The target was a DUF952 domain-containing protein from Bacillus, possibly a single domain of a longer chain. Its site combined the N-terminal strand, the C-terminal stretch and nearby helices, with both hydrophobic and charged surface. The binder was an antibody Fv. All structures and binding effects were computed, and none was measured.

Target sequence: MITKVIIKRNWEIAKVNGEINEASLKEEGFIHCSFLKQALKVAEKHFSHEEDVLLLTIDPSLIKAEIKYELASNGQEYPHVYGVIHIDAIVDVTSLRSR

Starting heavy and light chains: VH: EVQLVESGAEVKKPGASVKVSCKASGYNANRFIITWVRQAPGQGLEWMGWISFRNGKTNYAQRLQGRVTMTTDTSTSTAYMELRSLRSDDTAVYYCARLIMFTGKGSSFLFDPWGQGTLVTVSS VL: DIQMTQSPSSLSASVGDRVTITCRASQSIDEQLNWYQQKPGKAPKLLISAYGILRSGVPSRFSGSGSGTDFTLTISSLQPDDFATYYCQQSKRFPATFGQGTKLEIK

Computed backbone of the complex, before any changes:
């Protein structure tokens, strides 16, 4: 399993649409995911101003798009999904922050 | 929404076998990994092993190797744990739980949710 | 195999107290440690997973800290619902191993 940090509102939209489709897919060509070890720091660094932040647990075998494990500027590898993530791939949801 | 429901309590004699069932429900229940944990009366938790619905792969605790068999029925989303050659110190509550394994550097696992437990009593 | 040792075995405390429970691993498990709560006659409930991640629906008064071999579960202000037995579990590799438990009782 890999993970994804997401704001609650965007998860609710993804559930209605049946898939996660973020702006990064158009802008960068992929959706940003994380390993479990990286999740809290991703939330701190990129979601510090968000009140309701979730951690999605994702079964990568249910992702039809290509997954690449690529170095970011911090020298760590991150999972990048080169296409949408159908909500069927989400196996667990937990809250990282709720205010 | 994910639920695990176990079979009812059992009373067995030494030397017999017991087979406990764990019915999984919820989205993609037929893709779960089911782990088994037992707890003797007044004691802590002992991991027994796991089985994958997807491919039937198992991993057994070494102390139980040769006495335990785990199987699945994907058509009913039910996992089974059979313990043979029962002894009085096998008296315990037997839990199933969903195992989630995280991959990559810094990998981990967790057990969530758990079944309600099945009391197995072994007495002469 | 990785052995887990909890301390204390039992603890008496009052509502409102700050409570700490410790868990030690026989070798480094980095931050891969889970905490479970178990009430009498009930299955264990996962409270905290690896890297100190609090599970959904678990009150924020629960926290987990530590890395390497030494870990702590903290309850910042004890409530009546918190009287239970607590187990740590190393989650770095199989076989999965648990601490022997800490029973938290009302004083």
């Amino acid at each position: 399993m890999i993970t994804k940090v997401i704001i609650k509102r965007n998860w609710e939209i993804a559930k209605v649409n049946g898939e996660i489709n973020e702006a990064s897919l158009k802008e960068e060509g992929f959706i940003h995911c994380s390993f479990l070890k990286q999740a809290l720091k991703v939330a701190e660094k990129h979601f510090s101003h968000e009140e309701d932040v979730l951690l999605l647990t994702i079964d990568p075998s249910l992702i039809k798009a290509e997954i690449k494990y690529e170095l970011a500027s911090n020298g760590q590898e991150y999972p990048h999904v080169y296409g949408v993530i159908h909500i069927d791939a989400i196996v667990d949801v937990t809250s990282l922050r709720s205010r | 929404e994910v639920q695990l429901v176990e079979s009812g309590a059992e009373v067995k004699k030494p030397g017999a076998s017991v087979k406990v069932s764990c019915k999984a429900s919820g989205y993609n229940a037929n893709r779960f990994i089911i782990t088994w944990v037992r707890q003797a009366p007044g004691q802590g938790l002992e991991w027994m092993g796991w089985i994958s619905f997807r491919n039937g792969k198992t991993n057994y605790a070494q102390r139980l190797q040769g006495r335990v068999t785990m199987t699945t029925d994907t058509s009913t989303s039910t996992a089974y744990m059979e313990l043979r050659s029962l002894r009085s110190d096998d008296t315990a509550v037997y839990y199933c739980a969903r195992l989630i394994m995280f991959t990559g550097k810094g990998s981990s696992f967790l057990f969530d949710p758990w079944g309600q437990g099945t009391l197995v009593t072994v007495s002469s | 195999d990785i052995q887990m040792t909890q301390s204390p075995s039992s603890l008496s405390a009052s509502v409102g107290d700050r409570v700490t429970i410790t868990c030690r691993a026989s070798q480094s498990i980095d931050e891969q440690l889970n905490w479970y709560q178990q009430k009498p006659g009930k299955a264990p409930k996962l409270l905290i997973s690896a890297y100190g991640i609090l599970r959904s629906g678990v009150p924020s008064r629960f926290s987990g800290s530590g890395s390497g071999t030494d870990f702590t579960l903290t309850i910042s202000s004890l409530q009546p619902d918190d009287f239970a037995t607590y187990y740590c579990q190393q989650s770095k590799r199989f076989p999965a191993t648990f601490g022997q438990g800490t029973k938290l009782e009302i004083k």

Numbering was sequential along each chain and followed no antibody scheme. In the starting design, CDR-H3 paired with the backbone of target Met1, while CDR-H1 reached Asp59, Ser61, Leu62 and Asp88. Light CDR-L2 ran from target Leu36, Lys37 and Leu40 to Thr94 and Ser95. Heavy Arg98 and light Arg55 formed salt bridges with target Asp92.

## Mutant 1

Heavy F102Y with light L54W improved predicted binding. Heavy Tyr102 kept the ring's place among target Met1, Thr3, Leu36 and Thr57 and added a hydrogen bond to Thr57. Light Leu54 had only grazed the target, whereas Trp54 lay against target Arg97 and hydrogen-bonded through its backbone to Thr94. Either edit could have been responsible, and both were carried forward.

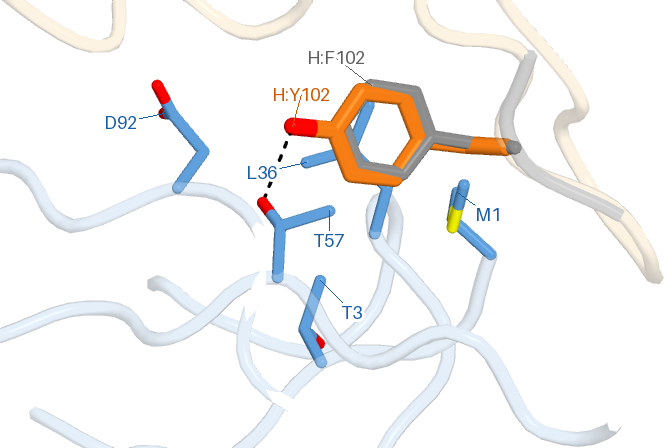
Heavy F102Y with target Met1, Thr3, Leu36, Thr57 and Asp92, the old side chain in gray, the new in orange and the target in blue. These views use one predicted model apiece and draw its polar contacts as dashes; the discussion ignores those that don't recur across predictions.

## Mutant 2

With heavy N28P, M101L and T103P plus light W54L, the modelled interface deteriorated sharply. Heavy Pro28 lost the hydrogen bond to target Asp88, and heavy Pro103 lost the backbone pairing with Met1, plausibly because proline has no amide hydrogen. Heavy Leu101 kept its own pairing, while light Leu54 gave up target Arg97. The current lead stayed.

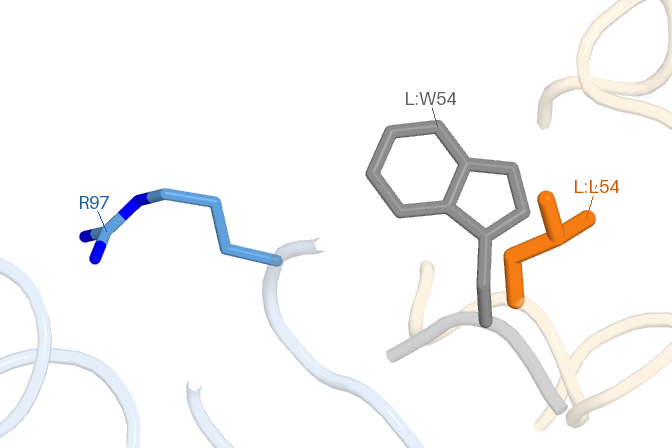
Light W54L beside target Arg97.

## Mutant 3

Light G52W had a negative predicted effect. The indole rested on target Arg99, which glycine had only brushed, but light Tyr51 lost its backbone hydrogen bond to that residue. The bulk may have disturbed CDR-L2, and the edit was dropped.

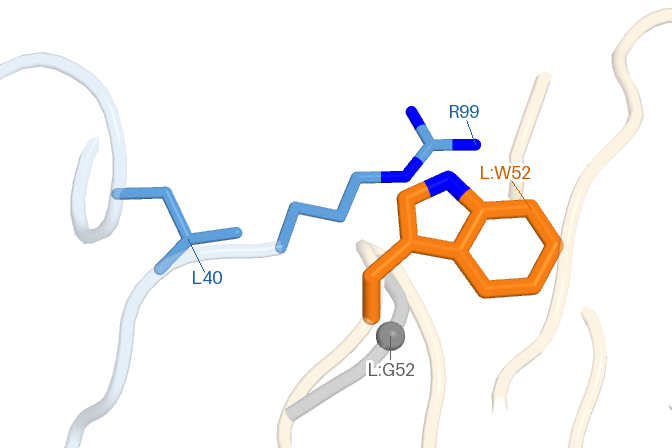
Light G52W near target Leu40 and Arg99.

## Mutant 4

Heavy M101K and G104P made a design more likely to bind, by the model. Heavy Lys101 paired with the backbone of target Met1 as methionine had. Heavy Pro104 settled against target Phe35, which glycine had hardly reached, and may have stiffened the loop. Heavy Thr103 gained a hydrogen bond to Met1, though light Tyr51 lost its bond to Arg99. Both edits were kept.

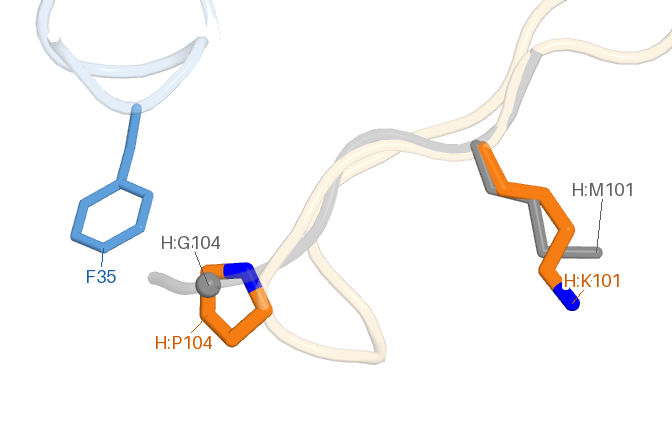
Heavy M101K and G104P with target Phe35.

## Mutant 5

The predicted effect of light S56N was positive. Serine had hydrogen-bonded to target Thr94 and Ser95; asparagine bonded to the backbone of Val93 and Ser95 while leaning on Thr94. Its amide probably suited this exposed strand edge. Light Arg55 gained a backbone bond to target Arg97, and light Trp54 lost its bond to Thr94. This became the current lead.

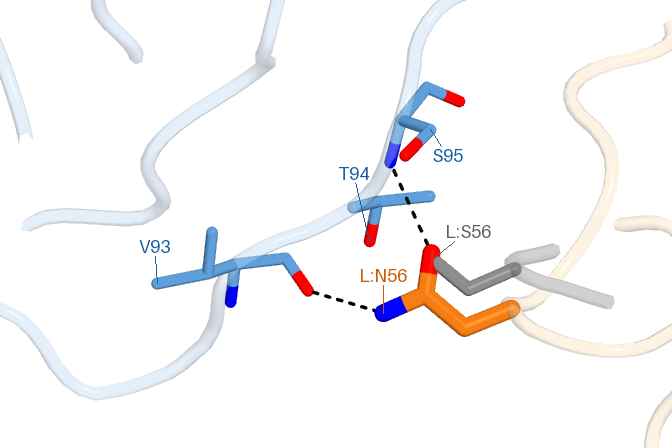
Light S56N along target Val93, Thr94 and Ser95.

## Mutant 6

Heavy Y102H with light Y51Q greatly reduced predicted binding. The tyrosines had covered the patch around target Leu36 and Lys37. With smaller, more polar replacements, the Fv could not be placed reliably, so the new contacts were unknown. Neither edit was kept.

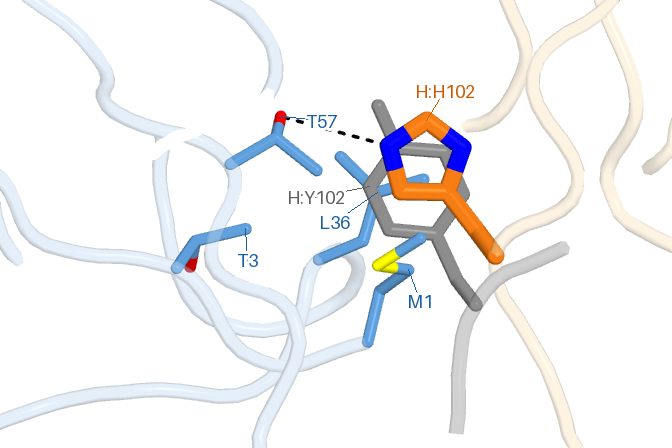
Heavy Y102H with target Met1, Thr3, Leu36 and Thr57.

## Mutant 7

The modelled interface improved with heavy I33D, T103I and L110F plus light R93E. Heavy Ile103 kept the backbone pairing with target Met1 and traded threonine's side-chain hydrogen bond for hydrophobic contact with Ile2, Phe35 and Tyr69. That was a plausible source of the gain, though it was not isolated. Heavy Phe110 skimmed target Asp92, and the other edited positions made no lasting contact. The salt bridge to target Asp59 passed from heavy Arg31 to heavy Arg54. All four edits entered the current lead.

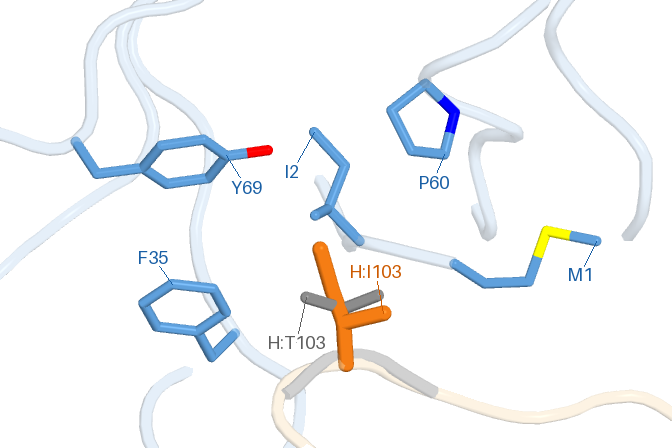
Heavy T103I among target Met1, Ile2, Phe35, Pro60 and Tyr69.

## Mutant 8

Heavy Y102F and P104G left predicted binding essentially unchanged. The hydrogen bond to target Thr57 and most contact with Phe35 disappeared, but the ring stayed seated. A new salt bridge from light Asp30 to target Lys37 may have compensated. The current lead was retained.

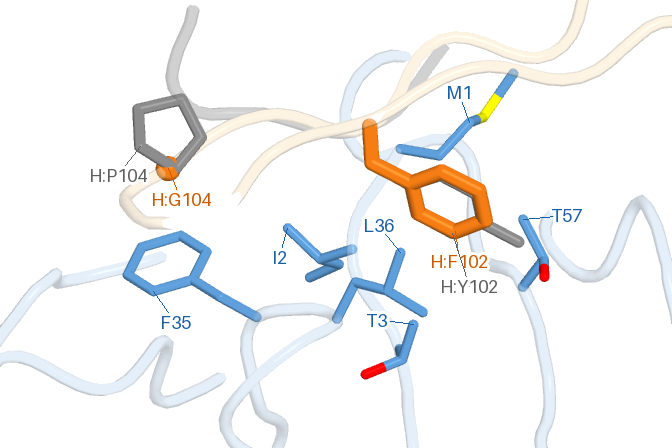
Heavy Y102F and P104G with target Met1, Thr3, Phe35, Leu36 and Thr57.

## Mutant 9

Heavy N28I was about neutral in the model and was not adopted. Isoleucine rested against target Asp88 without asparagine's hydrogen bond. Heavy Tyr27 picked up bonds to the backbone of target Ile87 and Asp88, perhaps making up the difference.

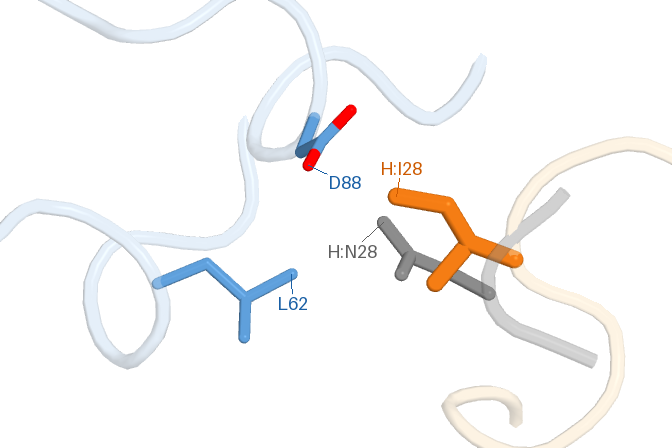
Heavy N28I near target Leu62 and Asp88.

## Mutant 10

After heavy Y102F and light W54L, predicted binding was much the same. The bond to target Thr57 went, as did tryptophan's contact with Arg97 and Arg99. Undoing the first mutant's edits thus cost little in this background, which the contacts did not explain. The current lead stood.

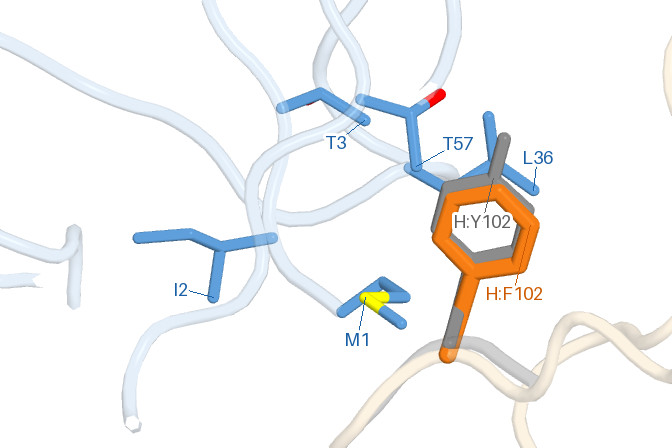
Heavy Y102F with target Met1, Ile2, Thr3, Leu36 and Thr57.

## Mutant 11

Heavy P104Y with light Y51E had a strongly negative predicted effect, and both were discarded. Heavy Tyr104 reached target Tyr69 as well as Phe35, but heavy Ile103 lost Phe35. Light Glu51 still touched target Leu36 and Lys37. Crowding in CDR-H3 or a carboxylate against leucine could have been the cause, though the contacts alone did not account for so large a drop.

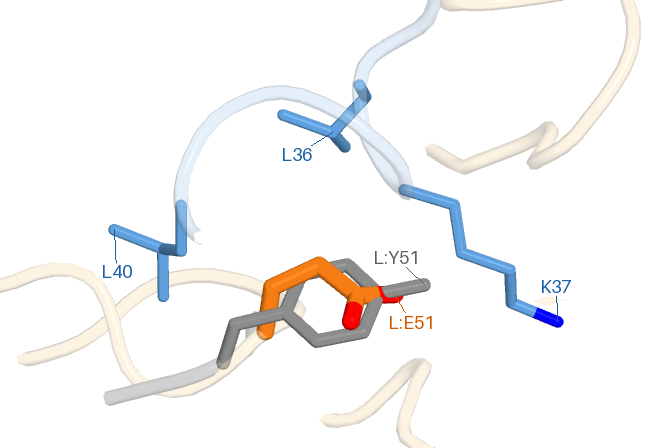
Light Y51E beside target Leu36, Lys37 and Leu40.

## Mutant 12

Light N56D made no clear difference to predicted binding and was not kept. Aspartate hydrogen-bonded to target Thr94 and Ser95 but let go of Val93, whose backbone carbonyl would need a donor. The position seemed to accept either short polar side chain.

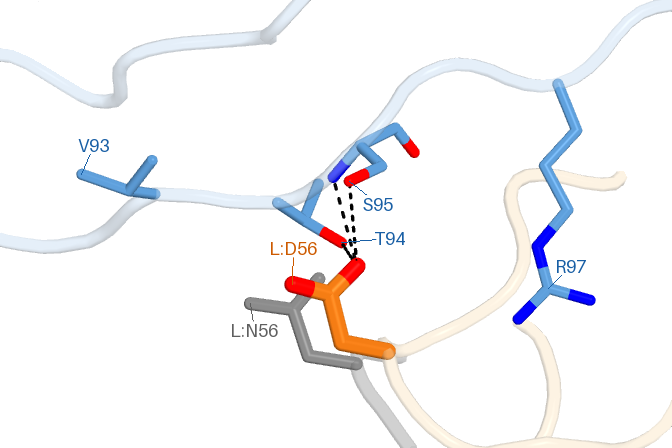
Light N56D with target Val93, Thr94, Ser95 and Arg97.

## Mutant 13

Heavy F110E with light Y51L, I53A and N56E was far less likely to bind, by the model. Light Ala53 lost isoleucine's contact with target Leu40 and Leu96, light Leu51 exchanged target Lys37 for Leu55, and light Glu56 held only Ser95. Heavy Glu110 scarcely met the target. The Fv shifted, and CDR-H1 released target Asp88. Thinner hydrophobic cover from CDR-L2 may have contributed. All the edits were dropped.

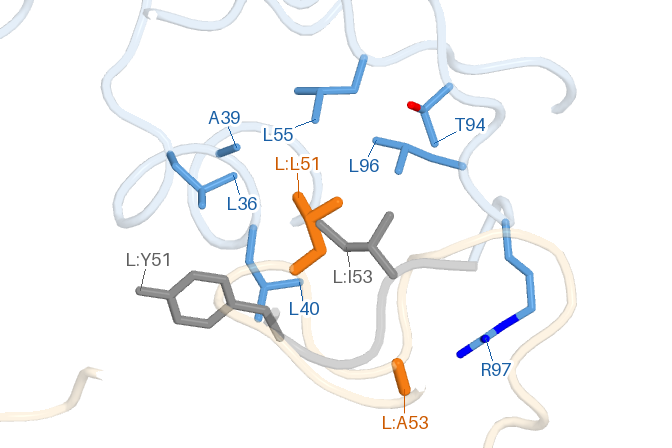
Light Y51L and I53A near target Leu36, Leu40, Leu55 and Leu96.

## Mutant 14

With heavy R54Y and light W54F, the modelled interface was about as good as before. The heavy edit removed the salt bridge to target Asp59, and the smaller light-chain ring kept target Arg97 but not Arg99. Neither lost contact appeared essential, and the current lead remained.

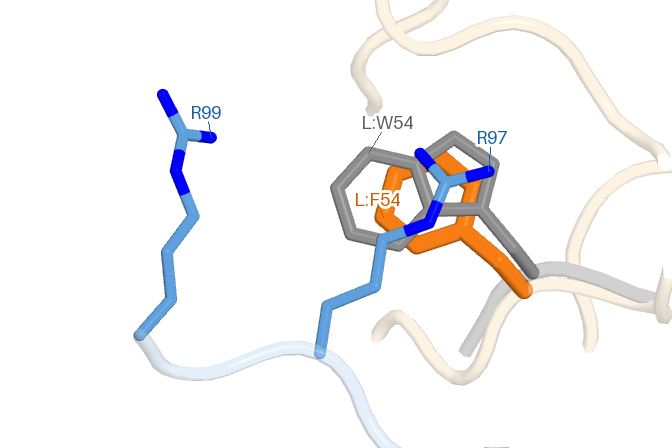
Light W54F beside target Arg97 and Arg99.

## Mutant 15

Heavy R54Q and Y102F also had little predicted effect and were left out. Heavy Gln54 only brushed target Asp59 and Ser61, while heavy Phe102 filled the usual patch without bonding to Thr57. The ring appeared to matter more than its hydroxyl.

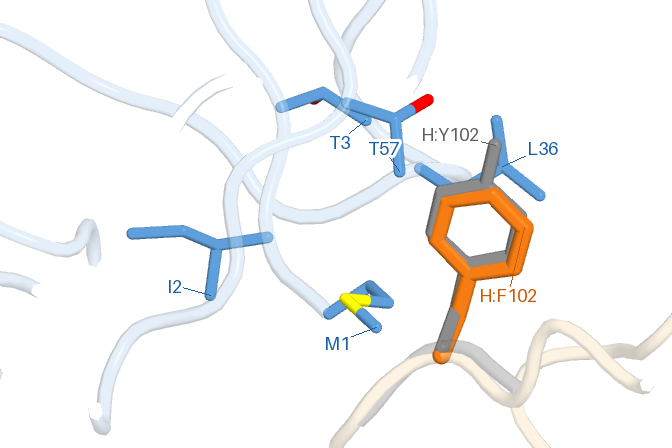
Heavy Y102F against target Met1, Ile2, Thr3, Leu36 and Thr57.

## Mutant 16

Predicted binding fell steeply with heavy Y27L, N28Y and I103V plus light R55V. Heavy Leu27 nearly lost target Asp88, although heavy Tyr28 bonded to it and touched Leu62. The shorter heavy Val103 no longer reached target Ile2 or Tyr69, and light Val55 gave up the Asp92 salt bridge and the bond to Arg97. No single edit could be blamed, and none was kept.

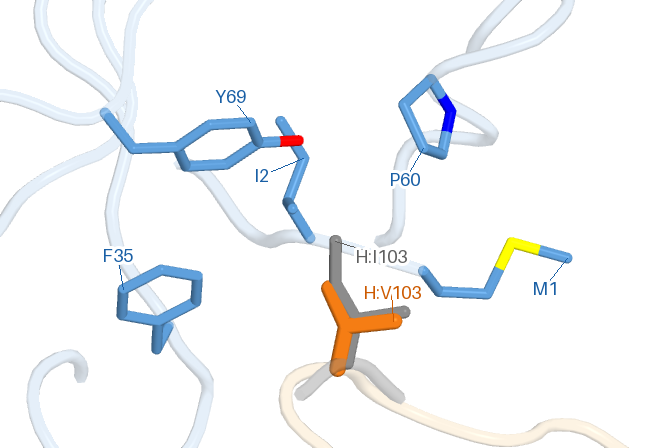
Heavy I103V among target Met1, Ile2, Phe35, Pro60 and Tyr69.

## Mutant 17

Heavy Y102R made the modelled interface much worse and was discarded. Arginine formed a salt bridge with target Asp92 and still touched Leu36, but abandoned Met1, Thr3 and Thr57. Heavy Ile100 and Ile103 also lost hydrophobic contacts, suggesting that the ring had seated the whole loop.

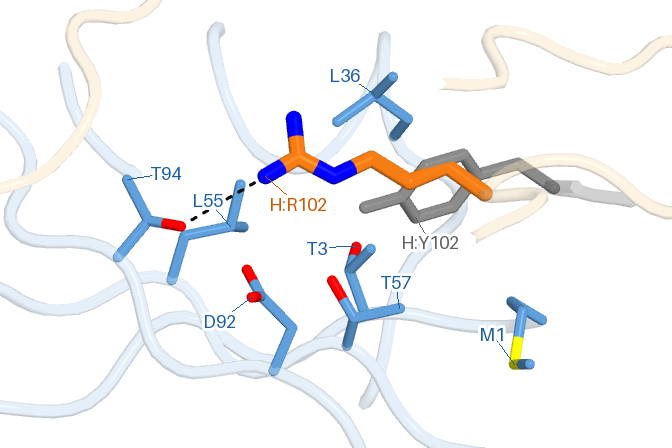
Heavy Y102R with target Met1, Thr3, Leu36, Thr57 and Asp92.

## The final design

Mutant 7 was best overall, with a confidently modelled interface and predicted binding far above the start. It carried heavy I33D, M101K, F102Y, T103I, G104P and L110F, and light L54W, S56N and R93E.

Final heavy and light chains: VH: EVQLVESGAEVKKPGASVKVSCKASGYNANRFDITWVRQAPGQGLEWMGWISFRNGKTNYAQRLQGRVTMTTDTSTSTAYMELRSLRSDDTAVYYCARLIKYIPKGSSFFFDPWGQGTLVTVSS VL: DIQMTQSPSSLSASVGDRVTITCRASQSIDEQLNWYQQKPGKAPKLLISAYGIWRNGVPSRFSGSGSGTDFTLTISSLQPDDFATYYCQQSKEFPATFGQGTKLEIK

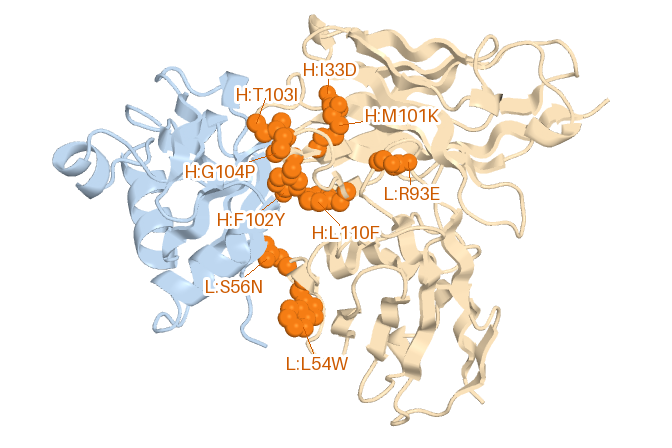
The final complex, with the target in pale blue, the binder in pale orange and side chains that differ from the start as orange spheres.

The predictions favored Tyr or Phe at heavy 102, covering target Met1, Thr3, Leu36 and Thr57, flanked by backbone pairing to Met1 from heavy 101 and 103. They also favored Asn or Asp at light 56, along the target's C-terminal strand. Evidence from combined edits supported Ile at heavy 103 against target Ile2, Phe35 and Tyr69, light Tyr51 and Ile53 over Leu36 and Leu40, heavy Tyr27 at Asp88, and light Arg55 at Asp92. Heavy Arg98 also bridged to Asp92 but was never varied. Heavy 28 and 54 and light 54 tolerated some substitutions.

The predictions argued against Arg at heavy 102 and Trp at light 52, even though each made a new contact. Less certainly, because other edits came with them, they disfavored His at heavy 102, Pro at heavy 103, a large ring at heavy 104, and any tested replacement of light Tyr51.